The target is an SRPBCC family protein from Actinomycetota.

Target sequence: MTRVRAERDASGSVAEAETVWYEPARWASWVEGFGHVVSIQGPWPQAGAEVIWQSRPGGRGRVTERVVSHEPGAGQELEVTDDSLTGRQTVRFEALADGVSVSVVLDYRLRRRLPAGALVDRLFIRRALADSLRRTLGRFAAELADR

Starting minibinder sequence: MVFDLSSIEEQKKFFKELAEYVDEEDFEDLAEIFDIIERIFDESGGKARLIAEQYKEGDDVVIILNAKGVSPEDVEELKEAIKKLLKKRKR

Computed backbone of the complex, before any changes:
């Protein structure tokens, strides 16, 4: 398992951030590489729900997100699978004096086995994922500001 | 060998050389070094200068860091992370 994380301070309350984060109609505005929703089954964003979405070409392919847990006012934990990886993604929301802190942790494993001596490739893939999370959180903060 | 770590291509070469002394179980120690370097450049707004010079001395690998625009604390953190990684190859 390899871990990446990102966090971002944004305007608004925890409740406002959660509304934007869990609203599928808004994902095209801030989720990097988002194409369209394929299906939503179960009581999204509650535990047991599943979202499948399609990324734009050259991206993640078909992304499956299954809700492991959801704590209103605190965050959500997903099992995530796409073309490249499988893992656990956790979002947390924390109130600040004048805003909200949003943090994401992704614990993942690459689906394709890398050859021996490919540690540098794995390292730079990890960087690319962390950069993608940071960009997504930046767009999320902008979306939240324009709410 | 001399690596200007402000360049992504030079970072790749630097980490390629470091990876020759470690195996898969040391990945998190490599990632720590990488994260410290990334933080240094992010915090500096691109103004930091960081040069790594690597050479062999007998069976040991020596790495010398030349830093400008980087806090002494960040330089020491980077040195300790590299030292930690290289100590494991003597197991």
């Amino acid at each position: 398992m390899t871990r990446v994380r990102a966090e971002r301070d944004a305007s608004g309350s925890v409740a406002e951030a959660e509304t934007v984060w869990y609203e599928p109609a808004r994902w095209a505005s801030w989720v990097e590489g988002f194409g369209h929703v394929v299906s939503i089954q179960g009581p999204w964003p509650q535990a047991g729900a599943e979202v499948i979405w399609q990324s734009r070409p050259g991206g993640r392919g078909r992304v499956t997100e299954r809700v492991v847990s959801h704590e209103p006012g605190a965050g959500q934990e997903l099992e995530v699978t796409d073309d490249s990886l499988t893992g656990r993604q956790t979002v947390r929301f924390e109130a600040l004096a004048d805003g909200v802190s949003v943090s994401v942790v992704l614990d993942y494993r690459l689906r394709r086995r890398l050859p021996a001596g490919a540690l540098v490739d794995r390292l730079f893939i990890r960087r690319a994922l962390a950069d993608s999370l940071r960009r997504t959180l930046g767009r999320f903060a902008a979306e939240l500001a324009d709410r | 060998m001399v690596f200007d770590l402000s360049s992504i291509e030079e970072q790749k070469k630097f980490f390629k050389e470091l990876a020759e002394y470690v195996d898969e179980e040391d990945f998190e120690d490599l990632a720590e070094i990488f994260d410290i370097i990334e933080r240094i450049f992010d915090e500096s707004g691109g103004k930091a200068r960081l040069i790594a010079e690597q050479y062999k001395e007998g069976d040991d690998v020596v790495i010398i860091l030349n830093a400008k625009g980087v806090s002494p604390e960040d330089v020491e953190e980077l040195k300790e992370a590299i030292k930690k990684l290289l100590k494991k190859r003597k197991r």

All structures and outcomes here are computed predictions, and none rests on a binding measurement.

## Variant 1: F15L and F34M

With F15L and F34M, the binder ranks lower than the starting design, which remains the reference. In helix 1, Phe15 lies against target Leu123, whereas Leu15 meets target Val120 and Phe124 instead. In helix 2, Met34 keeps the old ring's contacts with target Leu123, Phe124 and Arg127. Poorer coverage of Leu123 may be the cost, though the mutations are not separated.

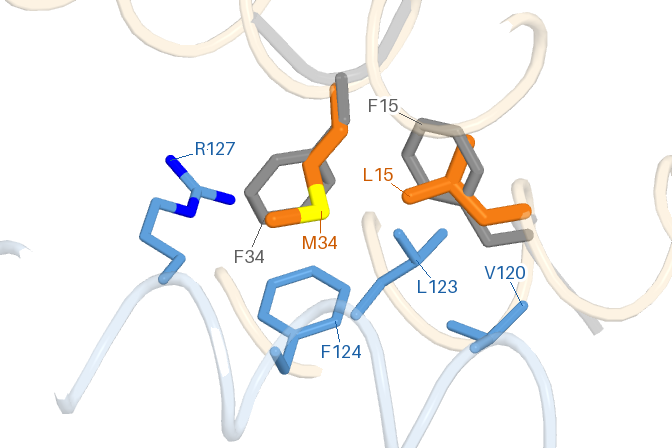
F15L and F34M near target Val120, Leu123, Phe124 and Arg127, with the old binder laid onto the new pose (old side chains gray, new ones orange, target residues blue). In every panel, a dashed line is a polar contact in that particular model; the text goes by what most predictions agree on, which may be fewer bonds.

## Variant 2: K12Y and F34Q

Combining K12Y with F34Q raises predicted affinity, and both are carried forward. Binder Lys12 packs against target Phe124 alone; Tyr12 also reaches target Val120 and hydrogen-bonds to Asp121. Binder Gln34 gives up Phe124 but stays on target Leu123 and Arg127, while binder Phe15 gains Val120 and Phe124. Tyrosine's ring and hydroxyl plausibly suit this hydrophobic patch with its acidic edge, but either mutation could be responsible.

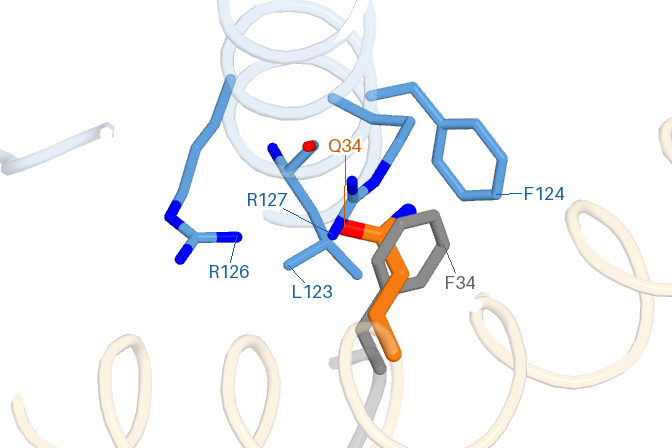
F34Q beside target Leu123, Phe124, Arg126 and Arg127.

## Variant 3: Q34G

Q34G gives a poorer predicted binder than the new reference. Binder Gln34 rests on target Leu123 and Arg127, while glycine only grazes the arginine. A new hydrogen bond from binder Gln11 to Arg127 does not compensate. Lost packing and glycine's low helix propensity are both likely causes.

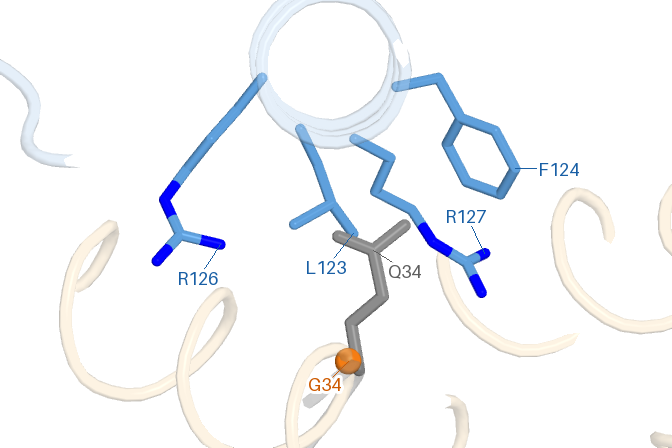
Q34G with target Leu123, Phe124, Arg126 and Arg127.

## Variant 4: F15A

Predicted affinity falls sharply with F15A. The binder's Phe15 spans target Val120, Leu123 and Phe124, but alanine reaches only Val120. Binder Phe27 and Ala31 also lose their packing against target Arg126. This single mutation suggests that the ring both fills the hydrophobic centre of the interface and helps seat helix 2.

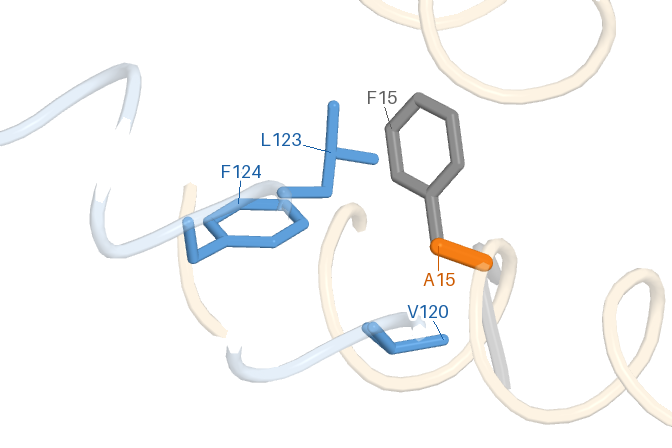
F15A facing target Val120, Leu123 and Phe124.

## Variant 5: K16R

K16R ranks about level with the reference and is not kept. Lysine and arginine both lean on target Val120, probably through the aliphatic stretch they share, and the larger charged group finds no new partner.

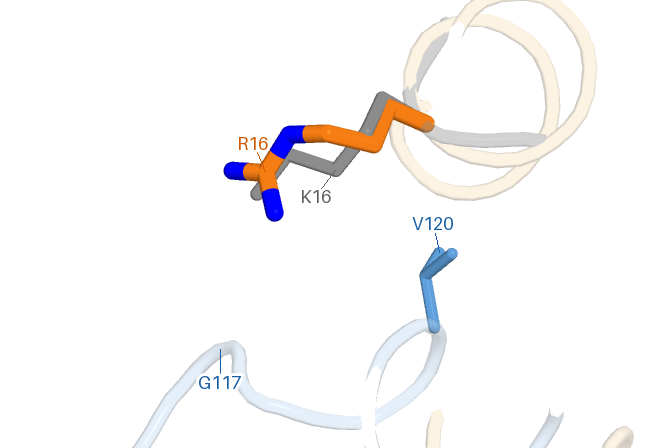
K16R near target Gly117 and Val120.

## Variant 6: F15A and E38P

The variant carrying F15A and E38P is expected to be a much weaker binder. It cannot be placed reliably on the target, so its contacts are unknown. F15A is already very costly alone. Proline also replaces binder Glu38, which lies against target Arg127, and may distort helix 2.

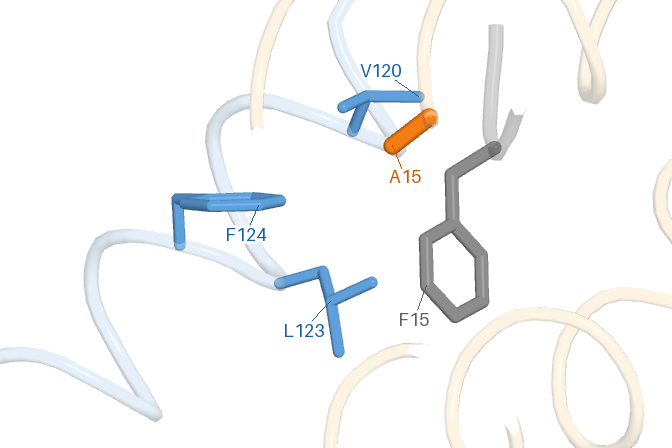
F15A with target Val120, Leu123 and Phe124.

## Variant 7: L30W and D35W

Together, L30W and D35W rank far lower. In the reference, binder Leu30 sits against target Leu119 and Leu123, and binder Asp35 forms salt bridges with target Arg126 and Arg127. The variant has no dependable binding geometry. Crowding by the bulky indoles and loss of the acidic charge are possible explanations.

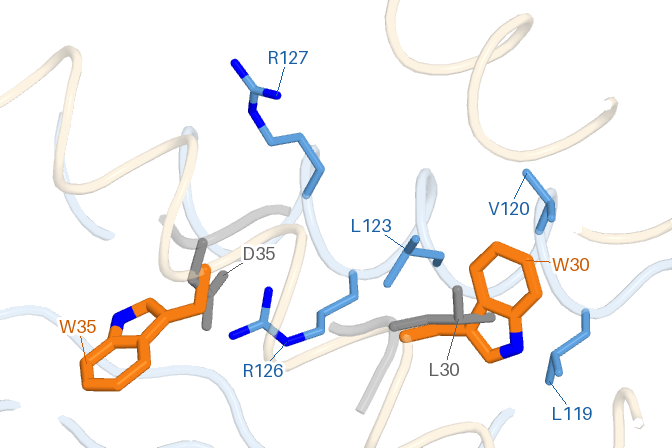
L30W and D35W among target Leu119, Val120, Leu123, Arg126 and Arg127.

## Variant 8: E28D, L30P and E38R

E28D, L30P and E38R make a far poorer predicted binder, whose placement is uncertain. Binder Glu28 hardly reaches target Met1, so the other mutations are likelier causes. Proline removes Leu30's hydrophobic side chain and may break helix 2, while Arg38 puts a positive charge where glutamate meets target Arg127.

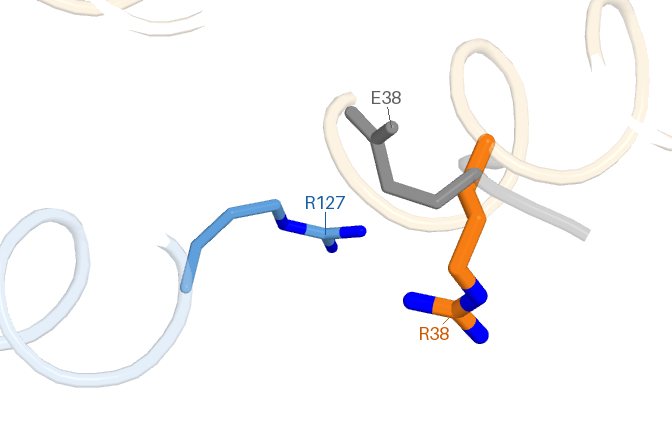
E38R next to target Arg127.

## Variant 9: V22F and A31L

Predicted affinity is essentially unchanged by V22F and A31L, and neither is retained. Binder loop position 22 only brushes target Leu119 with either side chain. Binder Leu31 adds target Leu123 to alanine's contact with target Arg126. Elsewhere, binder Ala19 picks up Leu119 while Phe15 loses target Val120, so gains and losses may cancel.

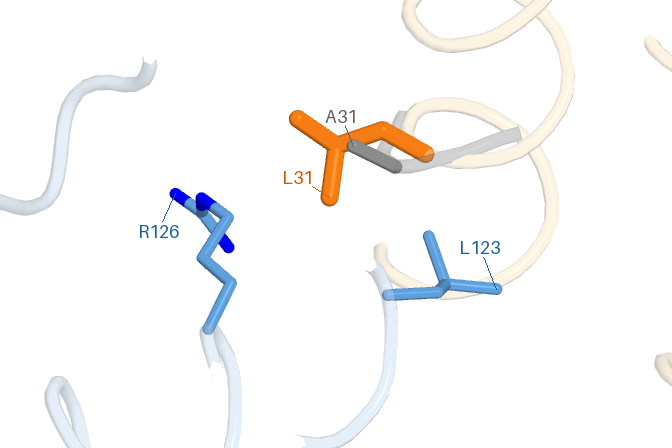
A31L beside target Leu123 and Arg126.

## Variant 10: F27V

F27V lowers predicted affinity. Binder Phe27 stretches across target Thr2, Leu119, Arg122, Leu123 and Arg126, and valine keeps only the leucines. Binder Glu24 also trades its salt bridge with Arg122 for a backbone hydrogen bond. The position appears to need reach as well as hydrophobicity.

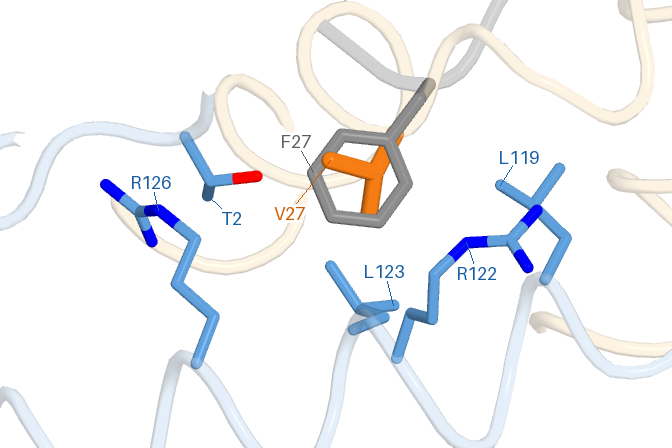
F27V with target Thr2, Leu119, Arg122, Leu123 and Arg126.

## Variant 11: F15I and E24Y

Pairing F15I with E24Y ranks far lower and yields no trustworthy pose. A branched aliphatic side chain replaces the ring covering target Val120, Leu123 and Phe124, and tyrosine removes the charge that pairs binder Glu24 with target Arg122. Given F15A, losing the ring is a reasonable suspect.

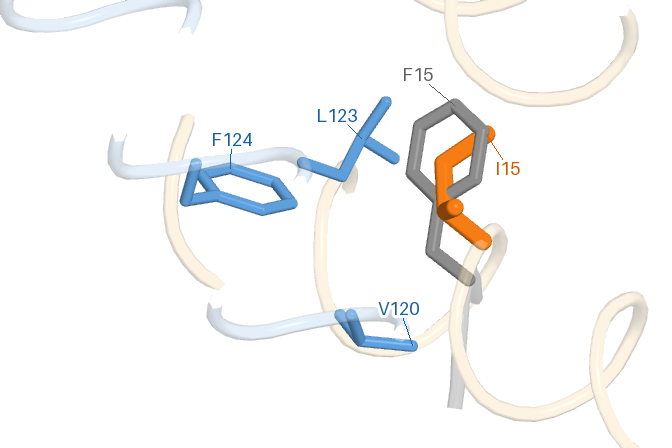
F15I near target Val120, Leu123 and Phe124, with the variant laid onto the earlier design's pose.

## Variant 12: F15W and F27N

With F15W and F27N, predicted affinity drops steeply. The modelled complex is too uncertain to read, but both replaced phenylalanines contact target Leu123 in the reference. Asparagine is probably too short and polar to stand in for binder Phe27. Whether tryptophan alone would fit at position 15 remains open.

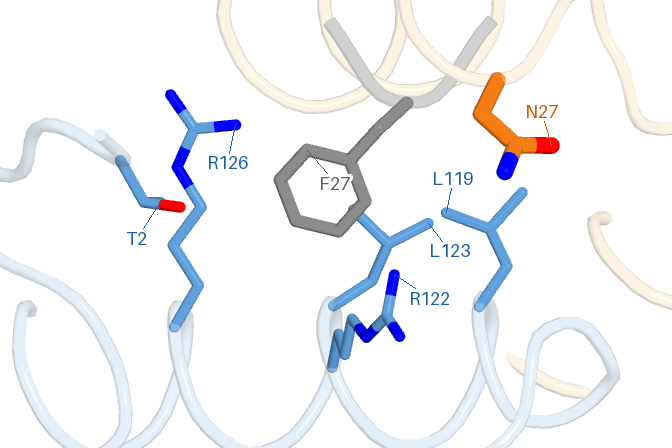
F27N among target Thr2, Leu119, Arg122, Leu123 and Arg126.

## Variant 13: Q11N

Q11N leaves the ranking much as it is, and the reference stands. Both amides make only glancing contact with target Phe124, so shortening this binder side chain apparently sacrifices little.

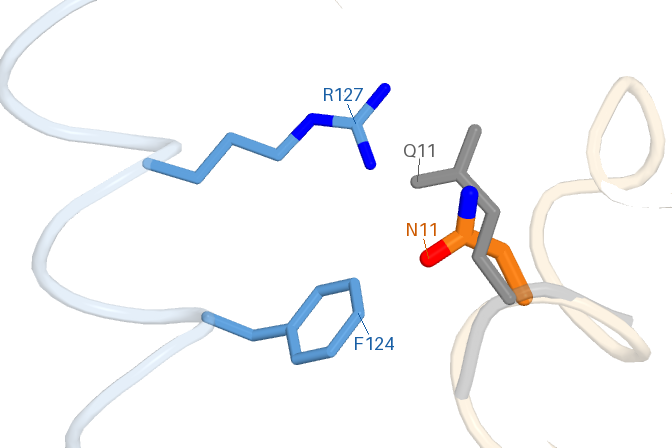
Q11N near target Phe124 and Arg127.

## Variant 14: A31V, E38A and V70A

A31V, E38A and V70A produce a better predicted binder, which becomes the reference. Binder Val31 keeps alanine's contact with target Arg126 and adds Leu123. Binder Ala38 largely withdraws from target Arg127, and loop position 70 has no lasting target contact before or after. The extra packing may help, but Leu31 makes the same contacts in variant 9 without a net gain, so valine cannot take sole credit.

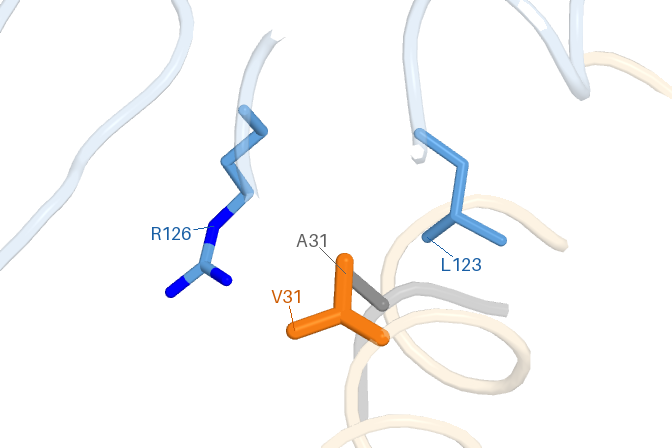
A31V beside target Leu123 and Arg126.

## Variant 15: N66K

N66K makes no appreciable difference to predicted affinity and is left behind. This position lies on the binder's third strand, where neither asparagine nor lysine steadily engages the target.

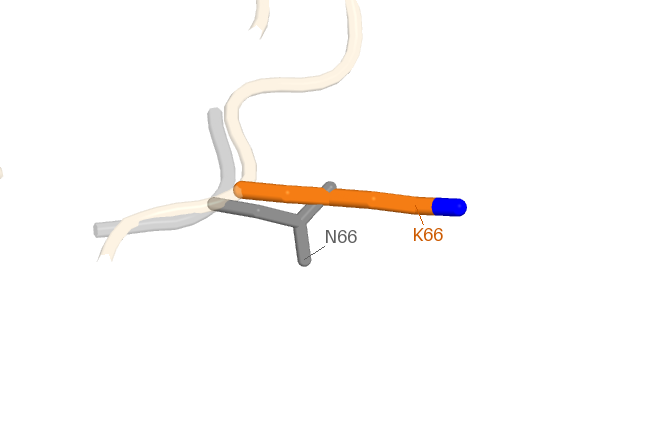
N66K, with no target residue close enough to be drawn.

## Variant 16: E24D and D35N

The E24D and D35N variant ranks about the same, so the reference is unchanged. The binder's shorter Asp24 loses the salt bridge to target Arg122, and neutral Asn35 loses those to target Arg126 and Arg127. These ion pairs may contribute little net energy, as is common where water competes for the charges.

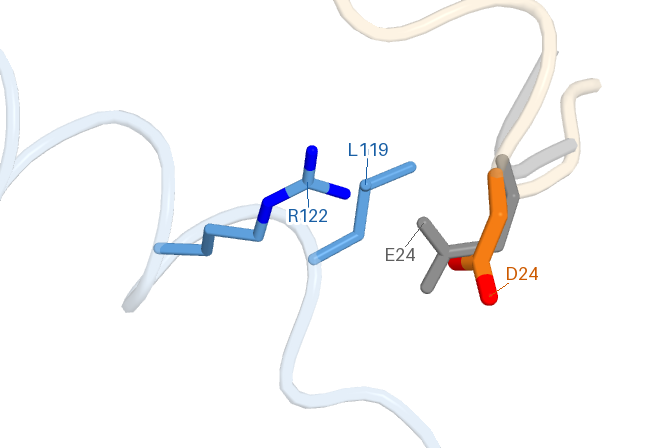
E24D near target Leu119 and Arg122.

## Variant 17: Y12D, F15Y and D23W

With Y12D, F15Y and D23W, the design is expected to be a weaker binder. Binder Asp12 keeps target Phe124 and pairs with Arg127, but gives up tyrosine's contacts with target Val120 and Asp121. Binder Tyr15 retains only target Leu123, and loop position 23 stays at the fringe of target Leu119. Reduced hydrophobic coverage by helix 1 plausibly outweighs the new salt bridge.

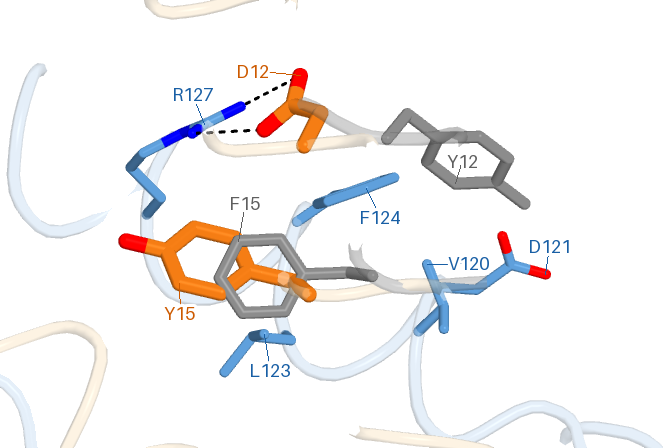
Y12D and F15Y with target Val120, Asp121, Leu123, Phe124 and Arg127.

## Variant 18: I8K

I8K ranks higher and is carried forward. Neither side chain at this helix 1 position does more than skim target Phe124, so direct contact does not explain the gain. Elsewhere, binder Tyr12 now packs against target Asp121 and binder Asp42 forms a salt bridge with target Arg134, while binder Phe27 leaves target Arg126. The benefit may come from a small shift in how the binder sits.

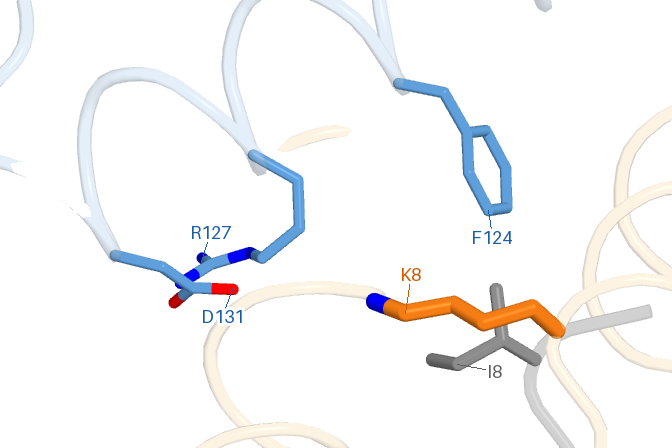
I8K with target Phe124, Arg127 and Asp131.

## Variant 19: F15Y, L30F and V31A

Predicted affinity falls a long way with F15Y, L30F and V31A. Binder Tyr15 and Phe30 keep their predecessors' target partners, while Ala31 loses target Leu123. Packing also lapses between binder Gln11 and target Phe124, and between binder Tyr12 and target Asp121. These changes hardly explain so large a fall; a buried hydroxyl at position 15 or extra bulk at 30 may contribute.

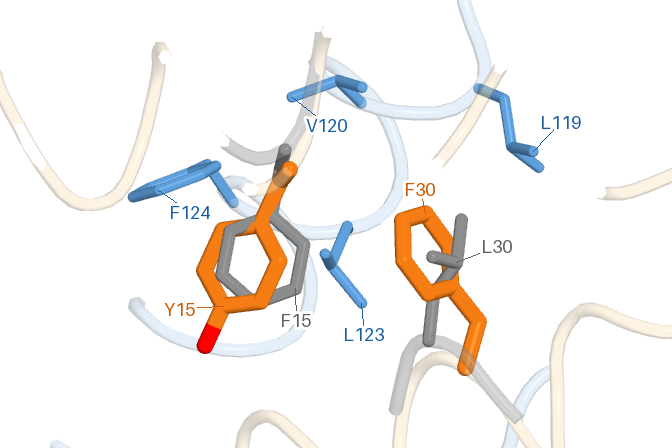
F15Y and L30F facing target Leu119, Val120, Leu123 and Phe124.

## The final design

The best design overall is variant 18, which carries I8K, K12Y, A31V, F34Q, E38A and V70A. It ranks far higher than the start, and its interface is predicted with confidence.

Final sequence: MVFDLSSKEEQYKFFKELAEYVDEEDFEDLVEIQDIIARIFDESGGKARLIAEQYKEGDDVVIILNAKGASPEDVEELKEAIKKLLKKRKR

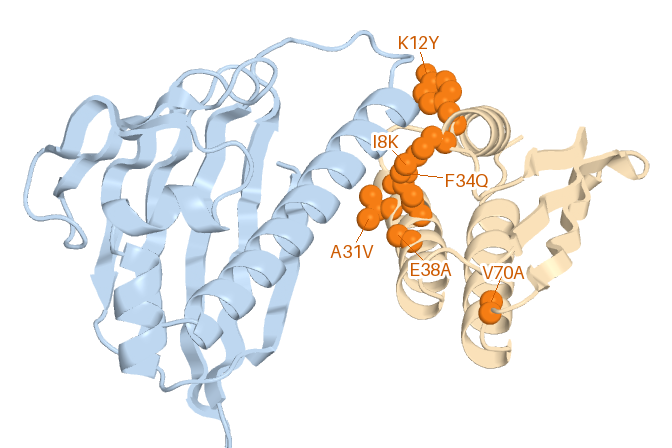
The final complex, with the target pale blue, the binder pale orange and side chains that differ from the start as orange spheres.

## What the target wants

The predictions favor a pair of binder helices covering the target's hydrophobic helical patch of Leu119, Val120, Leu123 and Phe124. The firmest evidence is for phenylalanine at binder positions 15 and 27, since shrinking either alone lowers predicted affinity, severely so at 15. Every variant that replaces Phe15 ranks lower, even with another aromatic, although only alanine is tested alone.

Around these rings, the favored binders have Tyr12 to combine packing with a hydrogen bond to target Asp121, aliphatic Leu30 and Val31 against target Leu123, and a side chain such as glutamine at 34 that reaches target Leu123 and Arg127. Support for these particular residues comes mostly from combined mutations. Binder Lys8 helps on its own, apparently indirectly. The binder's acidic Glu24, Asp35 and Asp42 complement the target's arginines, though the salt bridges at 24 and 35 can be lost with little predicted cost.

The predictions argue against trimming either central phenylalanine or putting glycine at 34. Less directly, they disfavor proline in helix 2, aspartate at 12, and bulky aromatics at 30 or 35. Overall, they favor preserving the hydrophobic fit around target Leu123 ahead of adding salt bridges.